# Antibody substitutions at the surface of JYG23_05315

The target was the bacterial putative regulatory protein JYG23_05315.

Target sequence: MSNNIINIGFGNVALSNRILAVVSPDSAPIKRFIQDAKENGKLVDATYGRKTRAVIITDCDYIILSAVQPETMAQRFEVTNK

Starting antibody Fv, numbered sequentially along each chain: VH: QVQLQQSGPRLVRPSQTLSLTCAISGDSITRSLYGWNWIRQSPSRGLEWLGYTRYSTRWKNDYAVSVKSRITVNPDTSRNQFTLQLNSVTPEDTALYYCARMMIATASFYWGQGTLVTVSS VL: QSALTQPASVSGSPGQSITISCTGTSSAVANMNYVSWYQQHPDKAPKVLLYYVSNRASGVSSRFSGSKSGNTASLTISGLQAEDQADYHCSSYADDGTVVFGGGTKLTVL

Predicted structure:
């Protein structure tokens, strides 16, 4: 059984096979990377005003901000990849 | 998938400029996910990150403090390649030089084959 | 002094498990979430095994696993095989946004 969709918070979903990595936003290089994506028009903010917990890296250069923690996201990937 | 092919002279005289080229296939140098890096390896210092270039709305660079005054990493979008220039070399710059693609979000590297550069008279 | 400290060598017998540590100094690498591990055989380029502490790169055996606790990341190799004999390197973002490598660990399979 394969599931192409992963819950990224607040009823939003993303295609699991288009995600390369999920990382914490907690370092200066990642904060610069987020700002660069914003300036390049390639940032999707899915936090709904909550604190960003995860930065979702897609294979098409878009990145998605989520309030779901990276560890929770990793568990969701394990289920999806079955 | 992605492949990195290095080229350039293997012997450089002291005080000259070390120049190496890394050609990229399987990815575009302008993908904002990636930085394009030079890393060197020597017995005395192990692996040493030198710096990288990256593209978003413009090209940006970051360099290691130890070489910041001497290094330039230049992209060439039309040839899908990037170069290392290291000025004023000494024998201490003798090392195995790698180009590498870095996923910026994780700082993880995919490495080229390496080029041994000897700096001597 | 390296900002990431690894043991110089470790050894194990075929079939056993071993762990290689990578410890960041709190003044230079306070955030160990961005640790990668590389395997390097003699005369070969490093090959990524793990990134972001515990994610395996494509094609890497599940015998390789990663974890962290505090400022120490660990690479664990289970079911040791002769081909695992190599140098192992850790890397991370440093606090100043540069990248640093550990000094490397030579694994000997006995």
């Amino acid at each position: 059984m394969s599931n192409n969709i992963i819950n990224i918070g607040f009823g939003n979903v993303a295609l699991s096979n288009r995600i390369l990595a999920v990382v914490s936003p907690d370092s200066a290089p990642i904060k610069r990377f987020i700002q660069d994506a914003k300036e390049n028009g390639k940032l999707v903010d899915a936090t709904y005003g909550r604190k960003t917990r995860a930065v979702i890296i897609t294979d098409c250069d878009y990145i998605i901000l989520s309030a779901v923690q990276p560890e929770t996201m990793a568990q969701r990937f394990e289920v999806t990849n079955k | 998938q992605v492949q990195l092919q290095q080229s350039g002279p293997r012997l450089v005289r002291p005080s000259q400029t070390l120049s190496l080229t890394c050609a990229i296939s399987g990815d575009s140098i302008t993908r904002s996910l990636y930085g394009w890096n030079w890393i060197r390896q020597s017995p005395s210092r192990g692996l040493e990150w030198l710096g990288y270039t990256r593209y978003s709305t413009r090209w940006k660079n970051d360099y290691a403090v130890s070489v910041k005054s001497r290094i330039t990493v230049n992209p060439d979008t039309s040839r899908n390649q990037f170069t290392l220039q290291l000025n004023s070399v000494t024998p201490e710059d003798t090392a195995l030089y790698y180009c590498a693609r870095m996923m910026i979000a994780t700082a993880s590297f995919y490495w080229g084959q390496g080029t041994l550069v000897t700096v001597s008279s | 002094q390296s900002a990431l400290t690894q043991p110089a060598s470790v050894s194990g017998s075929p079939g056993q498990s071993i762990t290689i540590s990578c410890t960041g100094t709190s003044s230079a690498v306070a955030n160990m979430n961005y640790v990668s591990w590389y395997q390097q055989h003699p005369d070969k380029a490093p090959k990524v095994l793990l990134y972001y502490v515990s994610n395996r790169a494509s094609g890497v055996s599940s015998r390789f696993s990663g974890s962290k606790s505090g400022n120490t990341a660990s690479l664990t190799i289970s079911g040791l095989q002769a081909e695992d004999q190599a140098d192992y390197h850790c890397s991370s973002y440093a606090d100043d946004g540069t990248v640093v490598f550990g000094g490397g660990t030579k694994l000997t399979v006995l």

All structures and binding effects described here were predicted by computer, and none was measured.

## The heavy chain along the target's strands and helix

Heavy L33->I was predicted to be favorable for binding, and this variant became the running best. The CDR-H1 leucine had rested against target D61 alone, whereas isoleucine also reached target F33 and I57. The two side chains are the same size, so branching closer to the backbone probably gave a better fit to this hydrophobic patch.

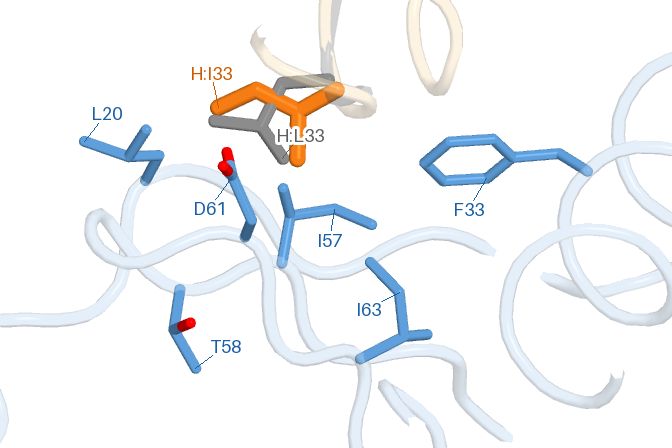
Heavy L33->I, with the old side chain in gray, the new one in orange and target residues, including F33, I57 and D61, in blue. Dashes in these pictures mark polar contacts in a single prediction; the text counts only contacts that most of the models share.

The predicted affinity conferred by heavy R31->I trailed that of the running best by a wide margin. This CDR-H1 arginine had formed a salt bridge with target D61 and a hydrogen bond to the backbone of target D59. Isoleucine could make neither and only grazed D61. Heavy S32 and I33 picked up hydrogen bonds to that aspartate, but these apparently could not replace the arginine's interactions.

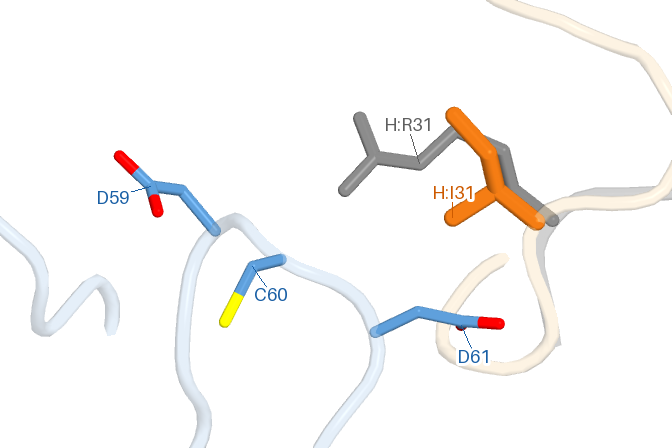
Heavy R31->I beside target D59, C60 and D61.

Heavy Y34->W with heavy T57->Y registered a large drop in computed affinity. In CDR-H1, tryptophan lay more fully against target L20 than tyrosine had, while in CDR-H2 the new tyrosine gave up most of threonine's contact with target N40. Heavy I33 also lost its packing against target D61, and light Y34 a hydrogen bond to target S24. The added bulk may have disturbed the fit, though neither substitution was tested alone.

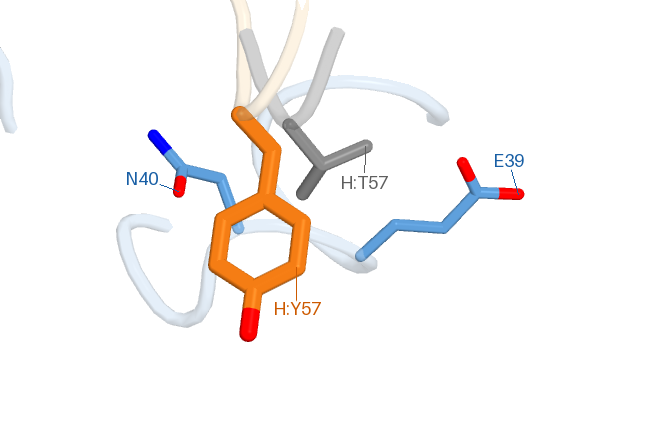
Heavy T57->Y beside target E39 and N40.

Heavy S32->T with heavy M103->L left the binder's modelled hold on the target tighter, and both were carried forward. Where serine had only brushed the target, heavy T32 made a backbone hydrogen bond to target D61. The CDR-H3 leucine lightly touched target L20, A21 and I57, replacing methionine's firmer contact with L20. Elsewhere, heavy R31 settled against target D61 and light Y51 gained a hydrogen bond to the backbone of target L20. The benefit may have come from better seating of several residues, and it belonged to the pair.

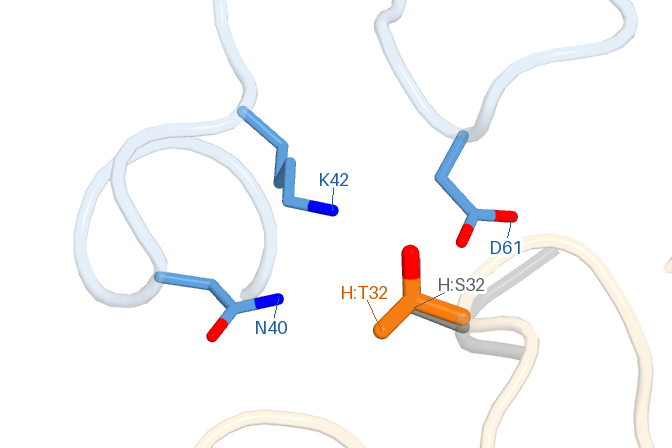
Heavy S32->T beside target N40, K42 and D61.

## The light chain from target V23 to R32

For the variant with light Y34->F and light G97->T, predicted affinity rose, making it the running best. Removing the CDR-L1 hydroxyl cost a hydrogen bond to the backbone of target S24, but the ring stayed against target S27 and I30 and added P29. The CDR-L3 threonine only skimmed target R32. A nonpolar ring plausibly suited the proline and isoleucine, although threonine could also have helped by stiffening its loop.

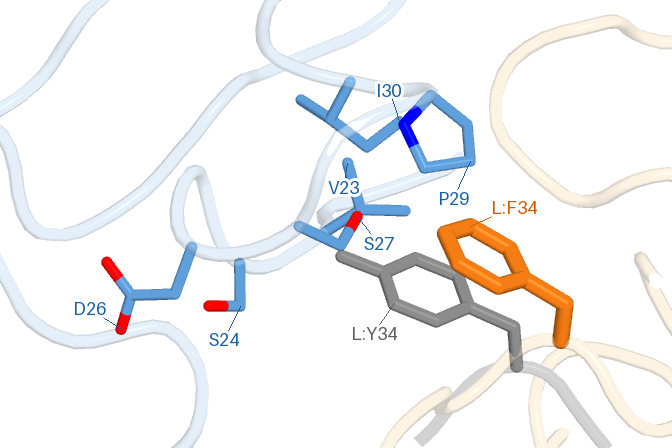
Light Y34->F among target S24, S27, P29 and I30.

Light D96->N was essentially neutral for predicted binding and was not kept. Like aspartate, the similarly shaped asparagine lay against target A28 and P29, though a hydrogen bond from this CDR-L3 residue's backbone to target R32 disappeared. Neither that bond nor the negative charge seemed essential.

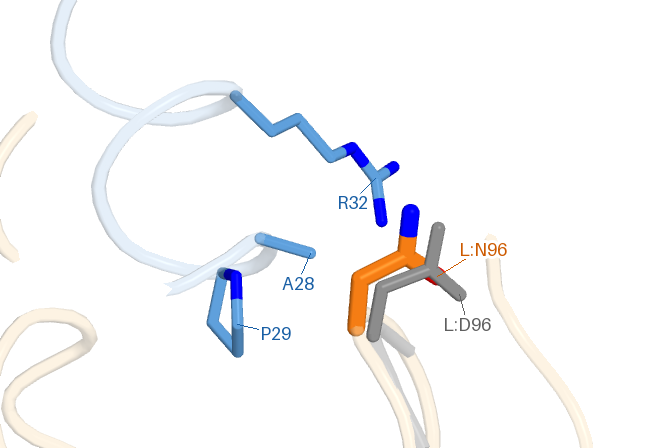
Light D96->N beside target A28, P29 and R32.

The affinity computed for light Y52->W fell short of the running best. Both rings covered target V23 from CDR-L2, but only tyrosine hydrogen-bonded to the backbone of target S24. Its hydroxyl therefore appeared useful, unlike the one at light 34, even though both had reached the same target residue.

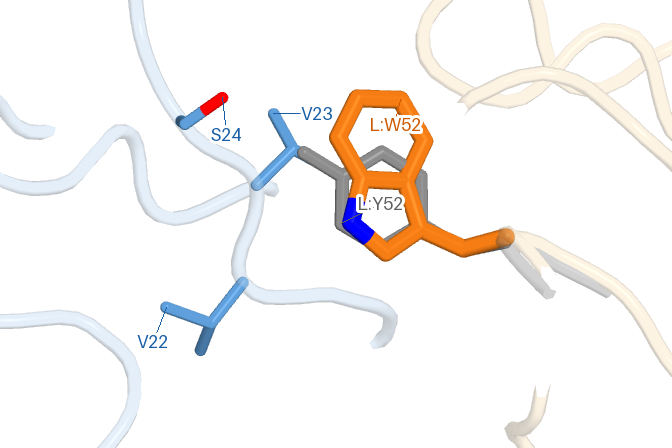
Light Y52->W beside target V22, V23 and S24.

## CDR-H2 and the light-chain loops

Heavy T57->N with light Y52->T sent predicted affinity down. Asparagine stayed against target N40 and exchanged packing on target E39 for a hydrogen bond to its backbone. The short threonine at light 52 scarcely reached target V23 and lost the bond to target S24, while light Y51 lost its bond to target L20. These light-chain losses offered a likely explanation, but a cost from the heavy substitution could not be excluded.

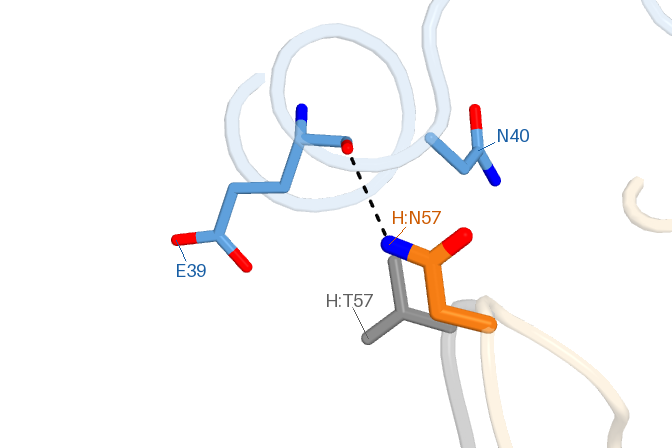
Heavy T57->N beside target E39 and N40.

Heavy K60->H with light N55->S left the expected hold looser than that of the running best. The CDR-H2 lysine had formed a salt bridge with D36 on the target helix. Histidine, shorter and mostly uncharged, made no lasting contact. Light 55 in CDR-L2 did not engage the target with either side chain, so the missing salt bridge was the likelier cause.

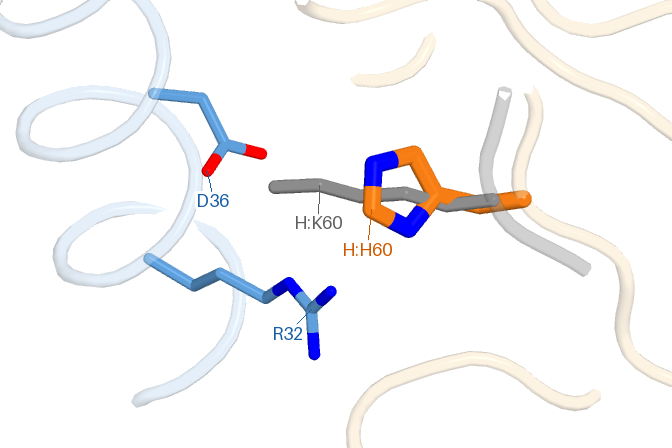
Heavy K60->H beside target R32 and D36.

For the variant with light V29->A and light V99->L, computed affinity stayed about level, and the running best was retained. These CDR-L1 and CDR-L3 positions had no persistent contact with the target before or after. Light T97 gained some packing against target R32, without evident benefit.

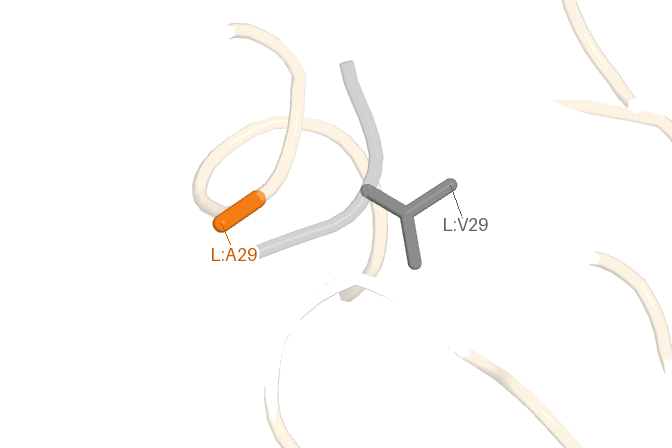
Light V29->A, with no target residue near enough to be drawn.

## Around the target's charged side chains

Heavy R31->N was predicted to be strongly unfavorable for binding. Asparagine still lay against target D61, but the salt bridge and the bond to the target D59 backbone were gone, as was the bond from heavy T32 to D61. A new backbone hydrogen bond from heavy T57 to target N40 did not compensate. With both a polar and a hydrophobic replacement faring badly, the position appeared to need arginine's charge and reach.

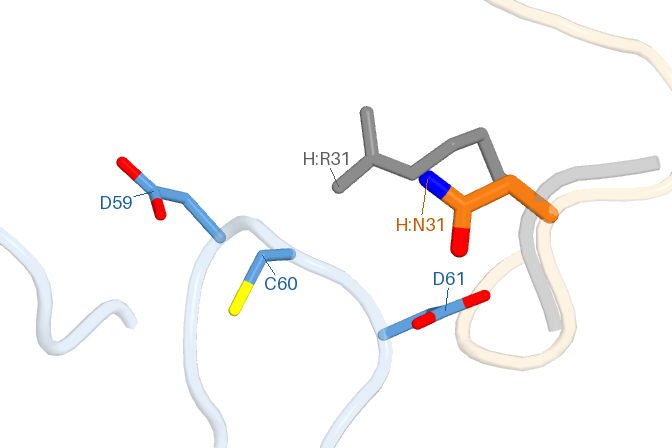
Heavy R31->N beside target D59, C60 and D61.

The modelled affinity conferred by light T97->I roughly equalled that of the running best, so threonine stayed. Both side chains made only glancing contact with target R32, which suggested that the threonine hydroxyl contributed little.

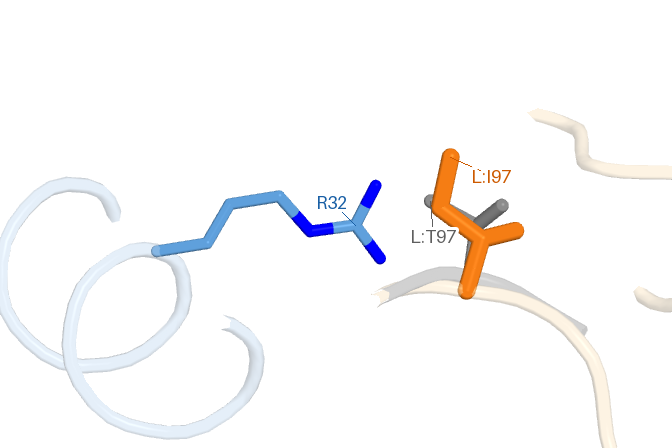
Light T97->I beside target R32.

Heavy S56->D with light N55->D brought a steep fall in predicted affinity. The variant could not be placed reliably on the target, so its contacts were unknown. In the running best, this CDR-H2 serine had nestled against target D36, hydrogen-bonding to its backbone and to target N40, while light N55 had no regular partner. A carboxylate so close to target D36 could have been repelled, but that remained an inference from the earlier structure.

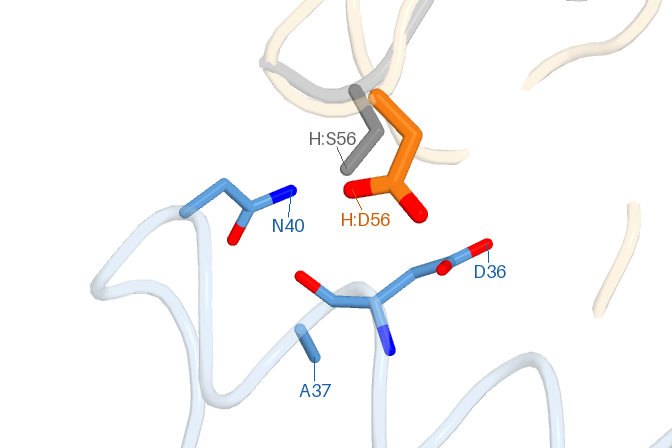
Heavy S56->D near target D36, A37 and N40, with the variant laid onto the earlier design's pose.

Heavy T32->K with light D96->V left the predicted hold much looser. Lysine kept the backbone bond to target D61 and pressed against target N40, K42 and D61, bringing two lysines together. Valine touched target A28 and R32 but lost P29 and the backbone bond to R32. Although light T97 gained contact with target R32, heavy R31 and S56 lost packing and light Y51 lost its hydrogen bond. Crowding or charge repulsion at heavy 32 and a poorer fit at light 96 were both plausible causes.

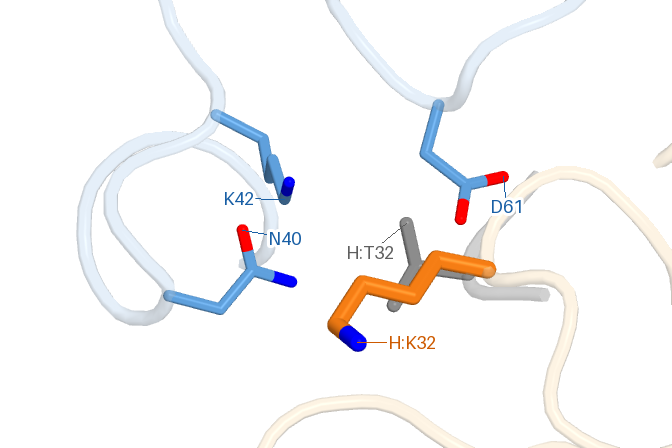
Heavy T32->K beside target N40, K42 and D61.

## The target's L20 strand and the ends of its helix

For the variant with light Y51->H and light R56->S, expected affinity was about unchanged, and neither substitution was kept. Histidine at this framework position only brushed target L20, giving up tyrosine's hydrogen bond to its backbone. Light 56 in CDR-L2 had no sustained contact in either form. The bond thus looked dispensable, at least in this pairing.

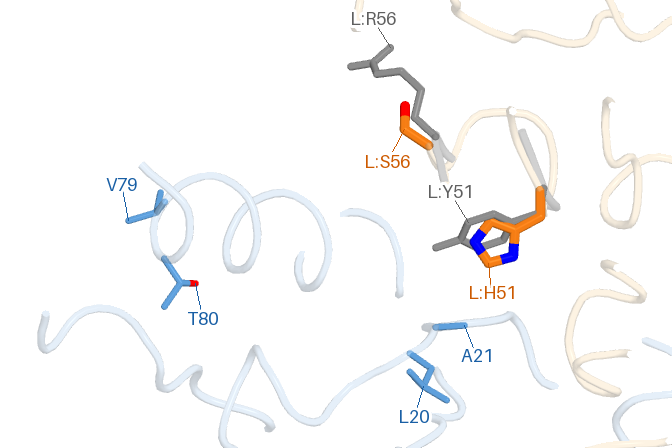
Light Y51->H and light R56->S, with target L20, A21, V79 and T80.

Light Y51->L with light D96->Y was unfavorable for modelled binding. Leucine lost touch with target L20, and the new tyrosine kept target A28 but neither P29 nor the backbone bond to target R32. Each of the two hydrogen bonds had been lost before without a clear penalty. That pointed tentatively to the bulky ring and the missing proline contact, although the leucine could have contributed.

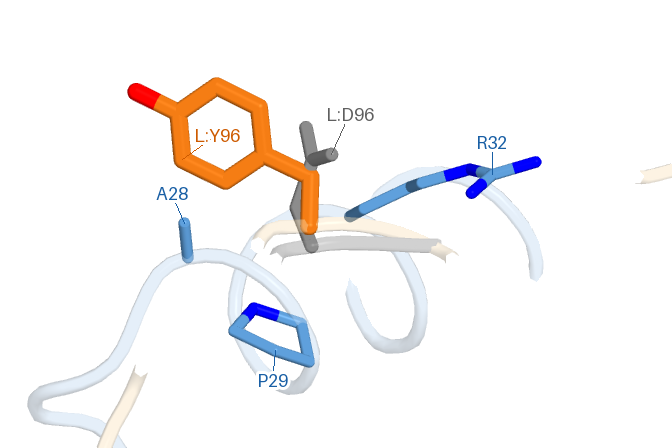
Light D96->Y beside target A28, P29 and R32.

The predicted affinity with light R56->Y about matched that of the running best, which stayed in place. Neither arginine nor tyrosine settled against the target, consistent with the earlier tolerance of serine here.

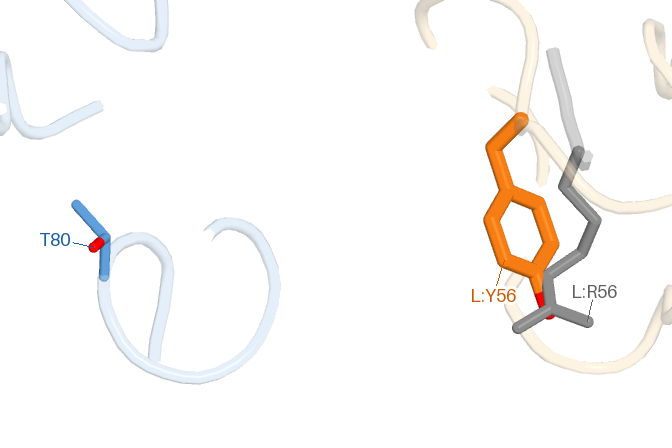
Light R56->Y, with target T80.

Heavy T57->H with light T97->Q moved computed affinity down. Histidine made a backbone hydrogen bond to target N40 but lost threonine's packing against target E39 and N40. Glutamine both lay against target R32 and hydrogen-bonded to it. The new polar contacts may have been worth less than the lost fit, since such bonds compete with water, but the two effects were not separated.

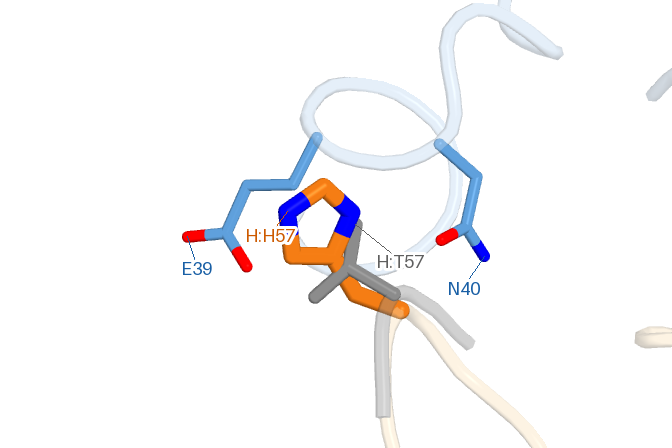
Heavy T57->H beside target E39 and N40.

## The whole interface

The best design overall carried heavy S32->T, L33->I and M103->L with light Y34->F and G97->T. It was predicted to bind far better than the start, and its interface was modelled with confidence.

Final sequence: VH: QVQLQQSGPRLVRPSQTLSLTCAISGDSITRTIYGWNWIRQSPSRGLEWLGYTRYSTRWKNDYAVSVKSRITVNPDTSRNQFTLQLNSVTPEDTALYYCARMLIATASFYWGQGTLVTVSS VL: QSALTQPASVSGSPGQSITISCTGTSSAVANMNFVSWYQQHPDKAPKVLLYYVSNRASGVSSRFSGSKSGNTASLTISGLQAEDQADYHCSSYADDTTVVFGGGTKLTVL

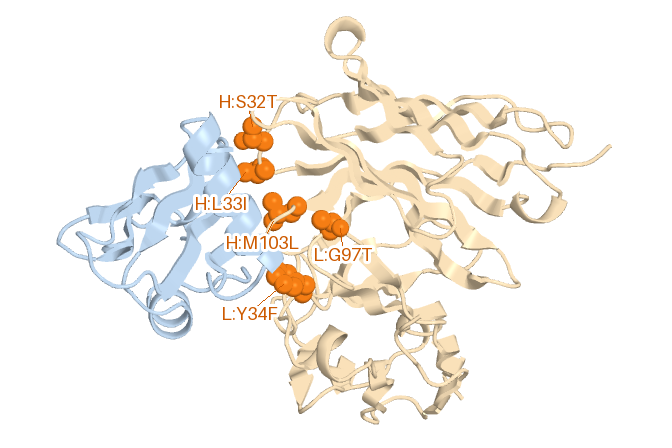
The final complex, with the target in pale blue, the binder in pale orange and side chains that differ from the start as orange spheres.

The predictions favored long, positive side chains facing the target's aspartates. The clearest case was heavy R31 at target D59 and D61, followed by heavy K60 at target D36. Heavy R54 also formed a salt bridge with D36, and heavy D62 with target R32, though neither binder residue was varied.

On the hydrophobic surface, the models favored compact aliphatic residues. Heavy I33 fitted target F33 and I57, while heavy L103, I104 and A105 together covered target L20, V23, F33 and I57. The preferred light chain placed F34 against target P29 and I30, used the ring and hydroxyl of Y52 at target V23 and S24, and accepted aspartate or asparagine at light 96 beside target A28 and P29.

Small hydroxyl-bearing residues were favored at heavy 32, 56 and 57, although that evidence came from paired substitutions. Light 29, 56 and 99 appeared tolerant of the changes tried. The predictions argued against replacing heavy R31 or light Y52 and, more tentatively, against an acid at heavy 56, a lysine at heavy 32, extra bulk at heavy 34, or a ring at heavy 57 or light 96.